User: The target is flagellar FliJ protein from Robiginitomaculum sp.

Target sequence: MKDVLHILELLKRQAEAALALRTKRKVDALAYIEQIKVNIIEMGQQQAGRLDGHIYEQWCNHQRFAMAQIQESLPVLDEDIRTFFTKLEIVQAKVTAAEALAAKQHREAVLKAEGVEEDAMLELSLLRRAAQY

Starting minibinder: MTEKEIRKIARKFKKDLIKQFKETKEFDSSKVKYPYQFAILEDGSVVLYINGEPLPGSEKEAQEIAERILDIALDLLLEAK

Backbone model:
Amino acid sequence: MKDVLHILELLKRQAEAALALRTKRKVDALAYIEQIKVNIIEMGQQQAGRLDGHIYEQWCNHQRFAMAQIQESLPVLDEDIRTFFTKLEIVQAKVTAAEALAAKQHREAVLKAEGVEEDAMLELSLLRRAAQY
Amino acid sequence: MTEKEIRKIARKFKKDLIKQFKETKEFDSSKVKYPYQFAILEDGSVVLYINGEPLPGSEKEAQEIAERILDIALDLLLEAK
């Protein structure tokens, strides 16, 4: 049972790392979208008399295209996060079951050892009584 | 691959799973020591090798089958106490 628990704990650690990586990817993607929005606003405020309006609009179109591509990836990333969260839940349930079985097996071993010791003490007592005769 | 075939592979894989884990401390696909050998990739994906060859089909289908086999093998070990 100890060996199965070690395997399950390894699988749990790897599932946690996989989920954390994907969660970070989502956080970074959302932050990048917000940065693009800020850049468009700040550059527009600076445009007053500095840049050719055609050049600024071309640049904005490239920014909007980049943002749209990131936005299109979010549903796939959300599905990945859901998938690995489910995998982590399944592994955790097996860890819990393995821990319960290990605890049960330990209690049964202790009770058996106590019974063997009690039987040995009783036998010794009976032999002492028999030897008096 | 059918559910019956998957369970048959899982019962065979179960026999070597603990030995495989003890010998490497982690799953290592670079060495073929067992007929049914698992690896867990850095992205958390599970890969099964049968005599050094990956499962046939698309990468996604192979990974789903491999995960199912590992799940069943671990459940069988827990049931065996």
């Amino acid at each position: 049972m100890k060996d199965v628990l070690h395997i399950l704990e390894l699988l749990k650690r790897q599932a946690e790392a996989a989920l954390a990586l994907r969660t970070k990817r989502k956080v970074d993607a959302l932050a990048y979208i917000e940065q693009i929005k800020v850049n468009i606003i700040e550059m527009g405020q600076q445009q007053a008399g500095r840049l050719d309006g055609h050049i600024y609009e071309q640049w904005c179109n490239h920014q909007r295209f980049a943002m749209a591509q990131i936005q299109e990836s979010l549903p796939v990333l959300d599905e990945d996060i859901r998938t690995f969260f489910t995998k982590l839940e399944i592994v955790q349930a097996k860890v819990t079951a393995a821990e319960a079985l290990a605890a049960k097996q330990h209690r049964e071993a202790v009770l058996k050892a106590e019974g063997v010791e009690e039987d040995a003490m009783l036998e010794l007592s009976l032999l002492r009584r028999a030897a008096q005769y | 691959m059918t559910e019956k075939e998957i369970r048959k592979i899982a019962r065979k894989f179960k026999k070597d799973l603990i030995k495989q884990f003890k010998e490497t401390k982690e799953f290592d696909s670079s060495k073929v020591k067992y007929p049914y050998q698992f690896a867990i990739l850095e992205d958390g994906s599970v890969v099964l090798y049968i005599n050094g060859e990956p499962l046939p089909g698309s990468e996604k289908e192979a990974q789903e089958i491999a995960e199912r086999i590992l799940d069943i093998a671990l459940d069988l070990l827990l049931e065996a106490k």

Model: All structures and effects here are computed predictions, with no experimental confirmation.

User: I'm tempted to drop p.Phe21Tyr/p.Lys22Arg/p.Lys81Gln from the panel. Would I miss a better binder?

Model: Yes, predicted binding improves, making this the incumbent. In the binder's first helix, Tyr21 loses contact with target Leu10 but hydrogen-bonds to target His6, while Arg22 keeps the salt bridge to target Asp3. Terminal Gln81 adds a hydrogen bond to target Met1's backbone. The new bonds may help, but no mutation is isolated.

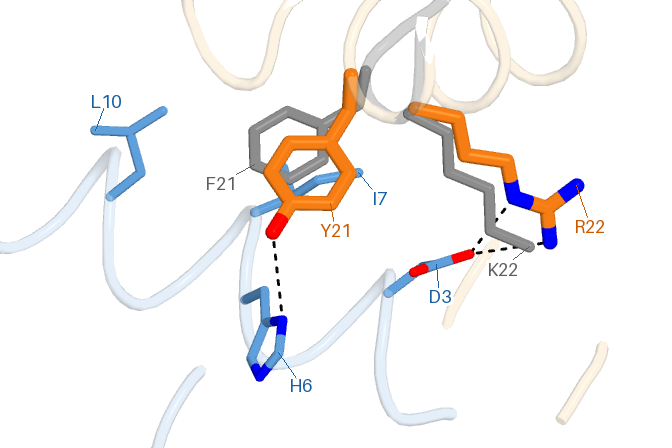
p.Phe21Tyr/p.Lys22Arg beside target Asp3, His6, Ile7 and Leu10, with old side chains gray, new ones orange and target residues blue. Each close-up shows one of several predicted models, with close polar atoms joined by dashes; the text goes by what most predictions agree on, which may be fewer bonds.

User: Could p.Gly44Leu/p.Leu74Met cost the binder some grip?

Model: No, the modelled grip is about the same, so the incumbent stays. Leu44, on the binder's second strand, meets target Ala17 and Ala18. Met74, in its second helix, still covers target Leu8 and Leu11, trading Lys94 for Ile7. Both hydrophobic replacements seem tolerated.

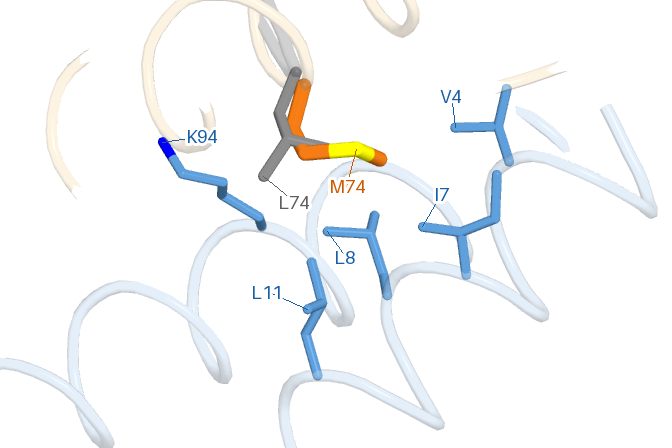
p.Leu74Met with target Ile7, Leu8, Leu11 and Lys94.

User: Is binding preserved, improved or reduced following p.Tyr21Lys/p.Phe27Glu/p.Ile40His?

Model: Greatly reduced in the prediction, which finds no reliable pose. The binder's Tyr21, loop residue Phe27 and strand residue Ile40 together cover target Ile7, Leu10 and Leu11. Charged or polar replacements probably suit that greasy patch poorly.

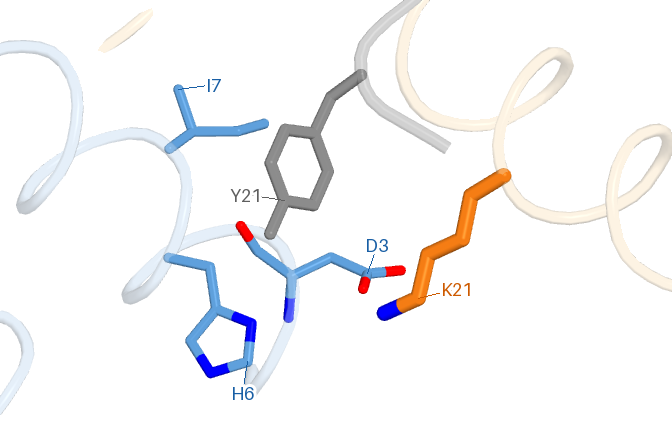
p.Tyr21Lys overlaid on the incumbent's pose, near target Asp3, His6 and Ile7.

User: Would skipping p.Tyr21Asp/p.Asp43Glu mean missing a better binder?

Model: No, predicted binding declines. Binder Asp21 gives up the ring's packing and hydrogen bond and sits near target Asp3, probably repelling it. In a binder loop, Glu43 loses the backbone hydrogen bond to target Arg22.

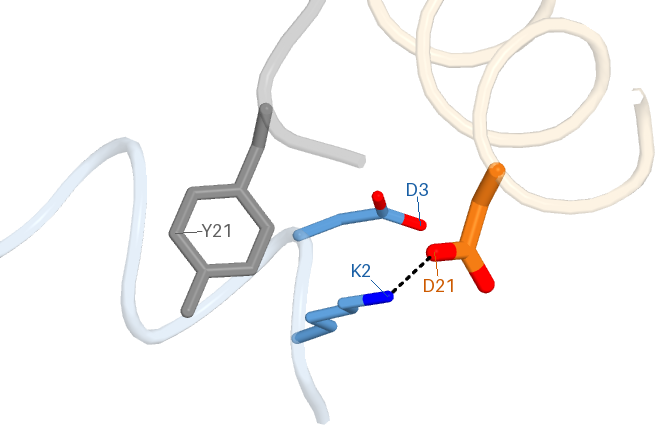
p.Tyr21Asp near target Lys2 and Asp3, with the old binder overlaid on the new pose.

User: Might p.Asp43Asn/p.Asp71Glu/p.Leu74Lys loosen the grip?

Model: Yes, the predicted grip weakens sharply, and the placement is uncertain. Binder Leu74 lies against target Leu8, Leu11 and Lys94. Lysine would bring a positive charge among those leucines and beside another positive charge, making it my main suspect.

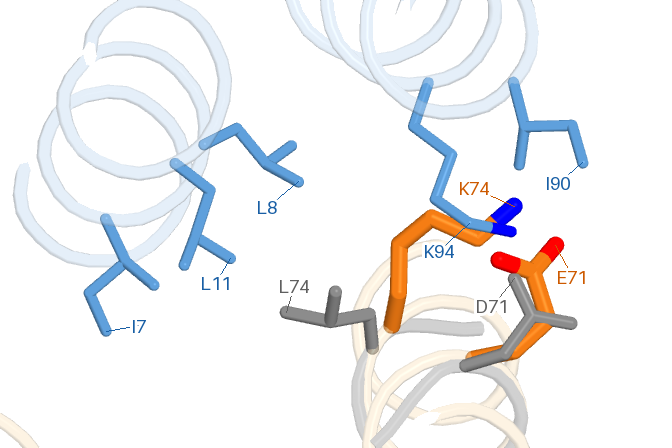
p.Asp71Glu/p.Leu74Lys overlaid on the incumbent's pose, near target Leu8, Leu11 and Lys94.

User: How does binding fare following p.Arg22Asn/p.Ile40Lys/p.Leu78Tyr?

Model: Far worse as modelled, with no dependable complex. Binder Asn22 cannot form a salt bridge with target Asp3, and Lys40 would put charge beside target Leu11. Binder Leu78, in the second helix, nestles among target Val4, Leu8, Lys94 and Ala98, where tyrosine may be too bulky.

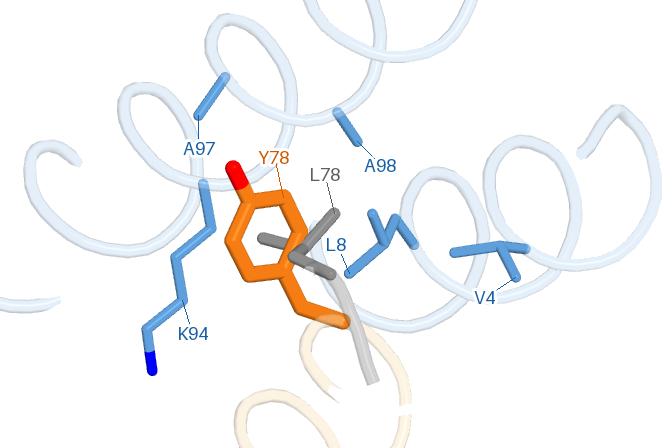
p.Leu78Tyr with target Val4, Leu8, Lys94 and Ala98.

User: If I drop p.Leu70Arg/p.Leu78Ser, do I lose a better binder?

Model: No, expected binding falls steeply, and no trustworthy pose emerges. Binder Leu70 only grazes target Leu11, but arginine brings charge to that hydrophobic edge. Small, polar serine probably leaves Leu78's niche underfilled.

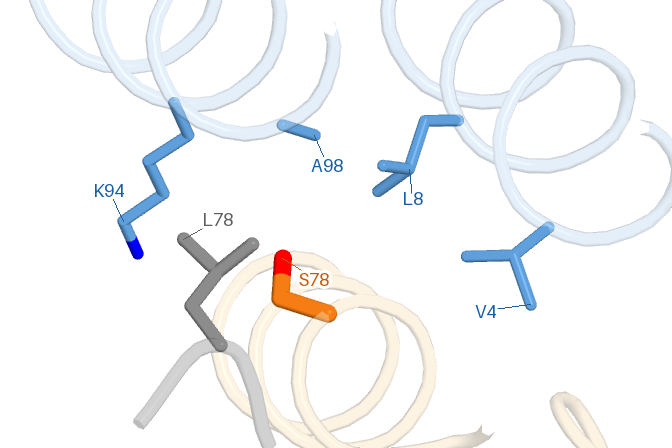
p.Leu78Ser with target Val4, Leu8, Lys94 and Ala98.

User: Could p.Ile40Tyr/p.Glu42Trp/p.Leu74Lys weaken the hold?

Model: Yes, severely in the prediction, leaving the pose unresolved. Tyrosine may crowd binder Ile40's place against target Leu11 and Gln14, while tryptophan replaces a loop residue that just brushes target Leu21. Binder Lys74 again threatens hydrophobic packing.

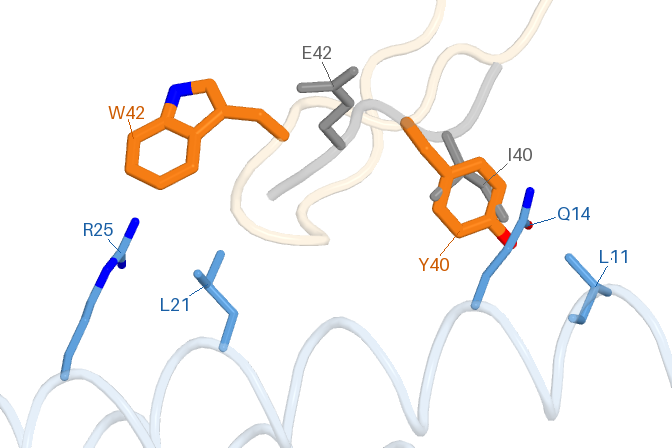
p.Ile40Tyr/p.Glu42Trp overlaid on the incumbent's pose, near target Leu11, Gln14, Leu21 and Arg25.

User: Does p.Phe38Leu/p.Asp71Asn preserve, improve or reduce binding?

Model: It improves predicted binding, and both mutations join the incumbent. On the binder's first strand, Leu38 has less contact with target Leu11 than phenylalanine had. In its second helix, neutral Asn71 rests against target Lys94 instead of forming a salt bridge. These contacts don't explain the gain.

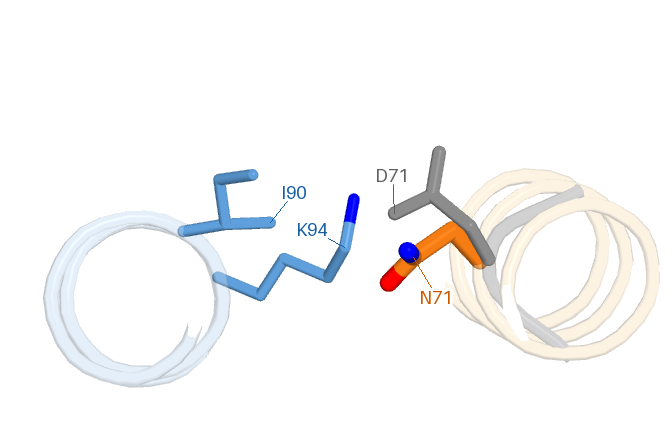
p.Asp71Asn with target Ile90 and Lys94.

User: Would omitting p.Arg11Lys/p.Ser29Lys sacrifice a better binder?

Model: No, it is predicted to bind about the same, and the incumbent stands. Neither binder position, in the first helix or the following loop, steadily touches the target. Binder Tyr21 loses its hydrogen bond to target His6 without evident cost.

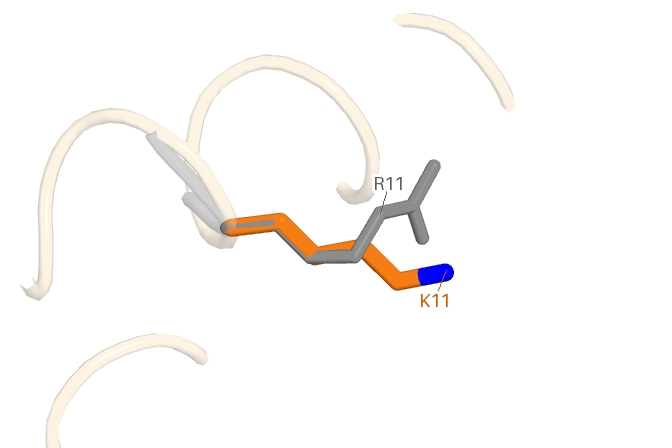
p.Arg11Lys, with no target residue close enough to draw.

User: Could p.Gly44Met/p.Asn71Thr/p.Leu78Tyr cost some grip?

Model: Yes, the modelled grip loosens greatly, with no convincing placement. Binder position 44 has accepted leucine, so methionine seems a lesser suspect than tyrosine crowding the niche by target Val4 and Ala98. Binder Thr71, beside target Lys94, could also contribute.

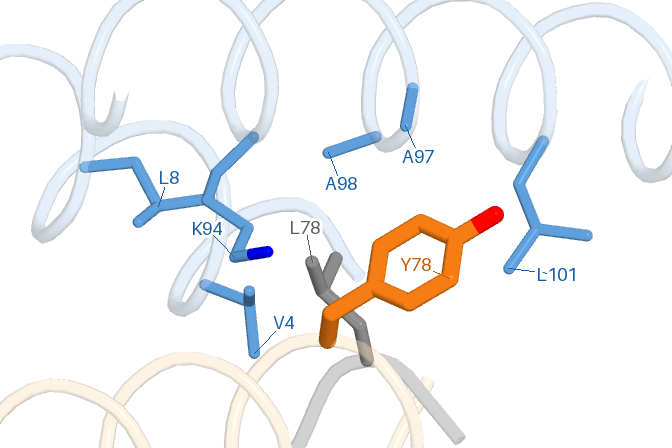
p.Leu78Tyr among target Val4, Leu8, Ala97 and Ala98.

User: Is binding preserved, improved or reduced with p.Asn71Asp/p.Leu74Val?

Model: Reduced, as predicted from the structure. Binder Asp71 restores the salt bridge to target Lys94, but shorter Val74 keeps only target Leu8, losing Leu11 and Lys94. Reach probably matters at 74, though the reversion at 71 may also cost something.

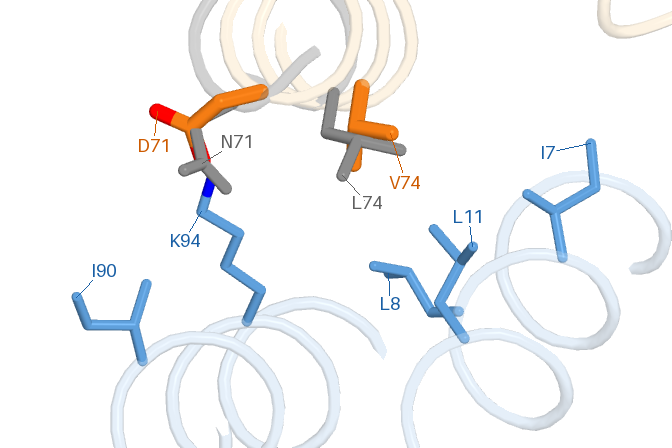
p.Asn71Asp/p.Leu74Val with target Leu8, Leu11 and Lys94.

User: I might drop p.Ser29Lys/p.Ser45Thr/p.Ser58Asp. Would I miss an improvement?

Model: No, computed binding is about level, so the incumbent remains. These binder loop and strand positions make no lasting target contact before or after, which probably explains why even added charges are tolerated.

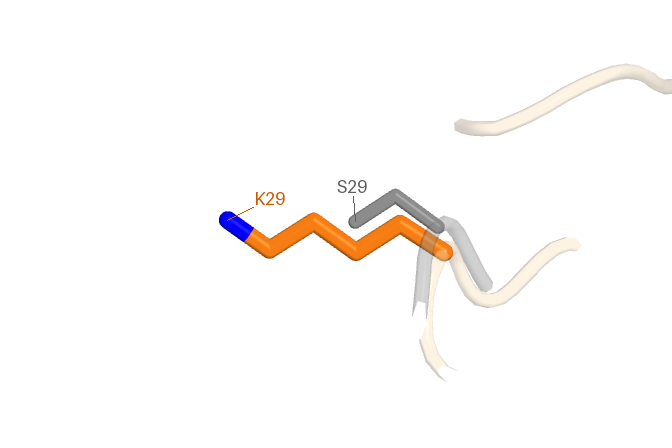
p.Ser29Lys, with no target residue near enough to show.

User: Might p.Glu42Gln/p.Leu70Gln loosen the hold?

Model: Yes, predicted binding drops drastically, without a credible pose. Binder Leu70 now packs against target Leu11, and polar glutamine would cover it less well. Binder Glu42 has little contact, although losing its charge could matter too.

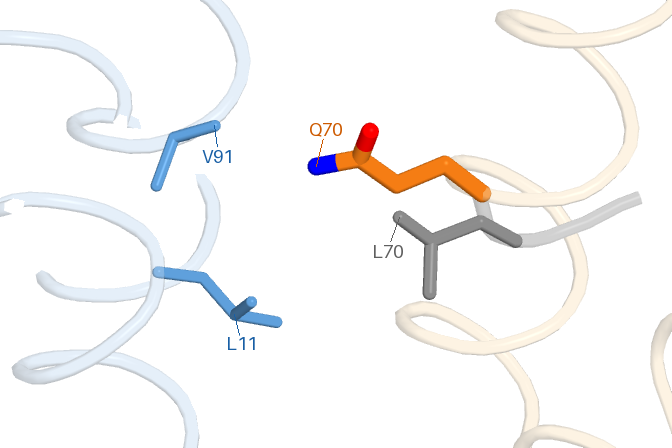
p.Leu70Gln with target Leu11 and Val91.

User: What happens to binding following p.Tyr21Phe/p.Pro56Lys?

Model: It is predicted to decline. Binder Phe21 retains the incumbent's packing against target Asp3, His6, Ile7 and Leu10 but cannot hydrogen-bond to His6. That bond has vanished harmlessly before, so replacing the binder's loop proline may also matter, despite its lack of steady target contact.

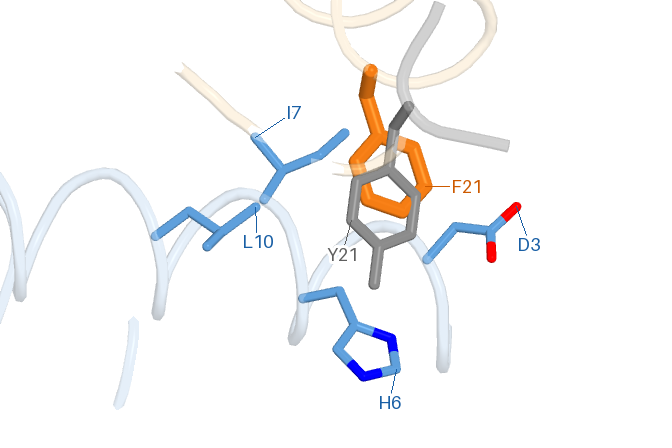
p.Tyr21Phe with target Asp3, His6, Ile7 and Leu10.

User: Would discarding p.Asn71Gly/p.Leu78Tyr mean missing a better binder?

Model: No, expected binding is far weaker, and the pose is unreliable. Glycine removes the side chain touching target Lys94 and may destabilize the binder's helix. Tyr78 again accompanies a large loss, suggesting a poor fit, though it never appears alone.

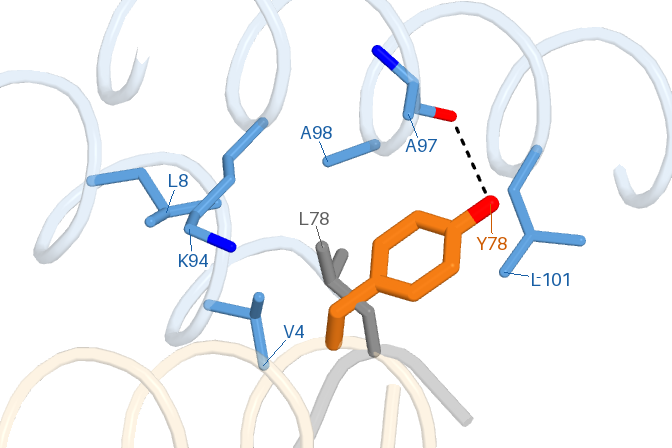
p.Leu78Tyr beside target Val4, Leu8, Lys94 and Ala98.

User: Could p.Tyr21Arg/p.Asp43Glu/p.Leu74Pro cost the binder its grip?

Model: Yes, the predicted loss is large, with no well-defined complex. Proline probably disrupts the binder's second helix where it meets target Leu8 and Leu11. Arginine replaces the ring covering target Ile7 and Leu10, and Glu43 may disturb the binder's loop.

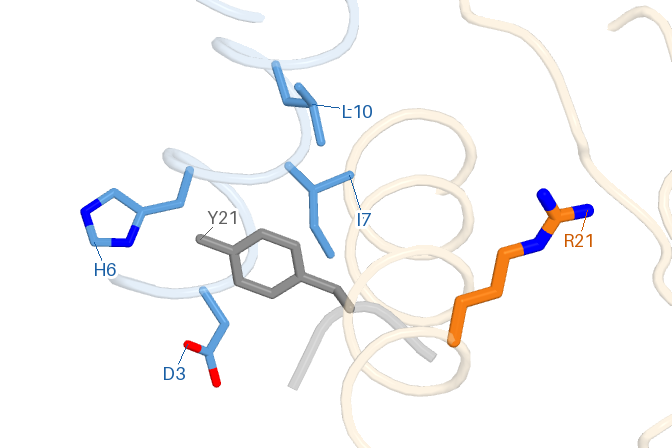
p.Tyr21Arg overlaid on the incumbent's pose, near target Asp3, His6, Ile7 and Leu10.

User: Is binding preserved, improved or reduced after p.Gly44Ser/p.Asp75Glu?

Model: Reduced in the prediction. Binder Ser44 gains packing against target Ala18, and Glu75, in the second helix, keeps the salt bridge to target Lys94. The contacts offer no clear reason for the decline.

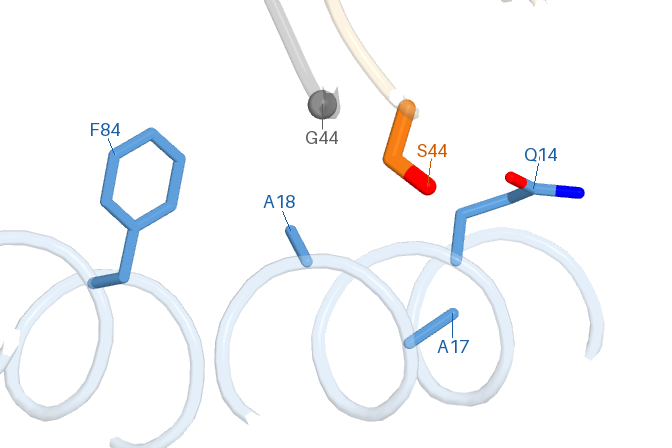
p.Gly44Ser with target Gln14, Ala17, Ala18 and Phe84.

User: I'm tempted to drop p.Leu17Met/p.Asn71Arg/p.Leu78Phe. Would I miss a better binder?

Model: No, modelled binding is far worse. Binder Met17 gains contact with target Ile7, but Arg71 moves from target Lys94 to Ile90, perhaps repelled. Binder Phe78 meets target Ala97 and Ala98 while losing Val4, Leu8 and Lys94, and binder Phe27 loses target Ile7 and Leu10. The ring may be shifting the interface.

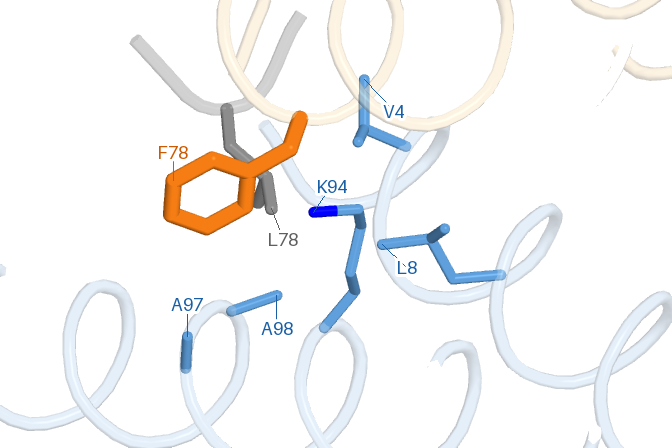
p.Leu78Phe with target Val4, Leu8, Lys94, Ala97 and Ala98.

User: Which design comes out best?

Model: The incumbent carrying p.Phe21Tyr/p.Lys22Arg/p.Phe38Leu/p.Asp71Asn/p.Lys81Gln, which is predicted to bind far better than the start, with a confidently modelled interface.

Final sequence: MTEKEIRKIARKFKKDLIKQYRETKEFDSSKVKYPYQLAILEDGSVVLYINGEPLPGSEKEAQEIAERILNIALDLLLEAQ

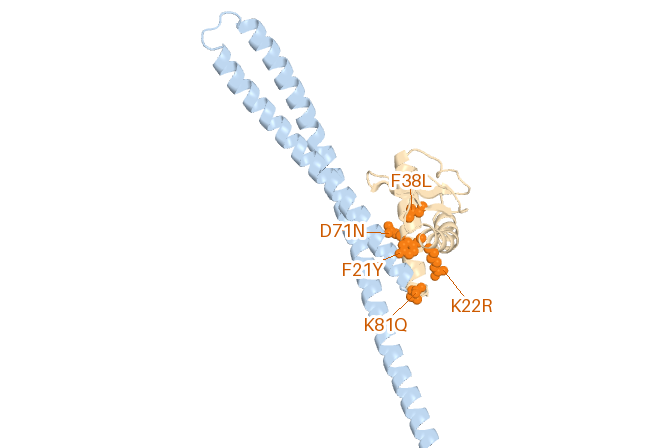
The final complex, with the target pale blue, the binder pale orange and side chains differing from the start as orange spheres.

User: What does this target want from a binder?

Model: The predictions favor hydrophobic cover for target Val4, Ile7, Leu8, Leu10 and Leu11. On the binder, that means aromatic Tyr21 and Phe27, aliphatic Ile40, Leu70, Leu77 and Leu78, and leucine or methionine at 74.

Around that core, they favor binder Arg22 pairing with target Asp3, binder Glu67 and Asp75 pairing with target Lys87 and Lys94, and neutral Asn71 alongside. Binder Asp43 and Gln81 add hydrogen bonds involving backbone atoms, to target Arg22 and Met1 respectively.

Since mutations come in groups, individual blame is inferred, but the predictions argue against charge at binder 21, polar or charged residues at 27, 40 and 70, lysine, valine or proline at 74, and aromatic rings or serine at 78.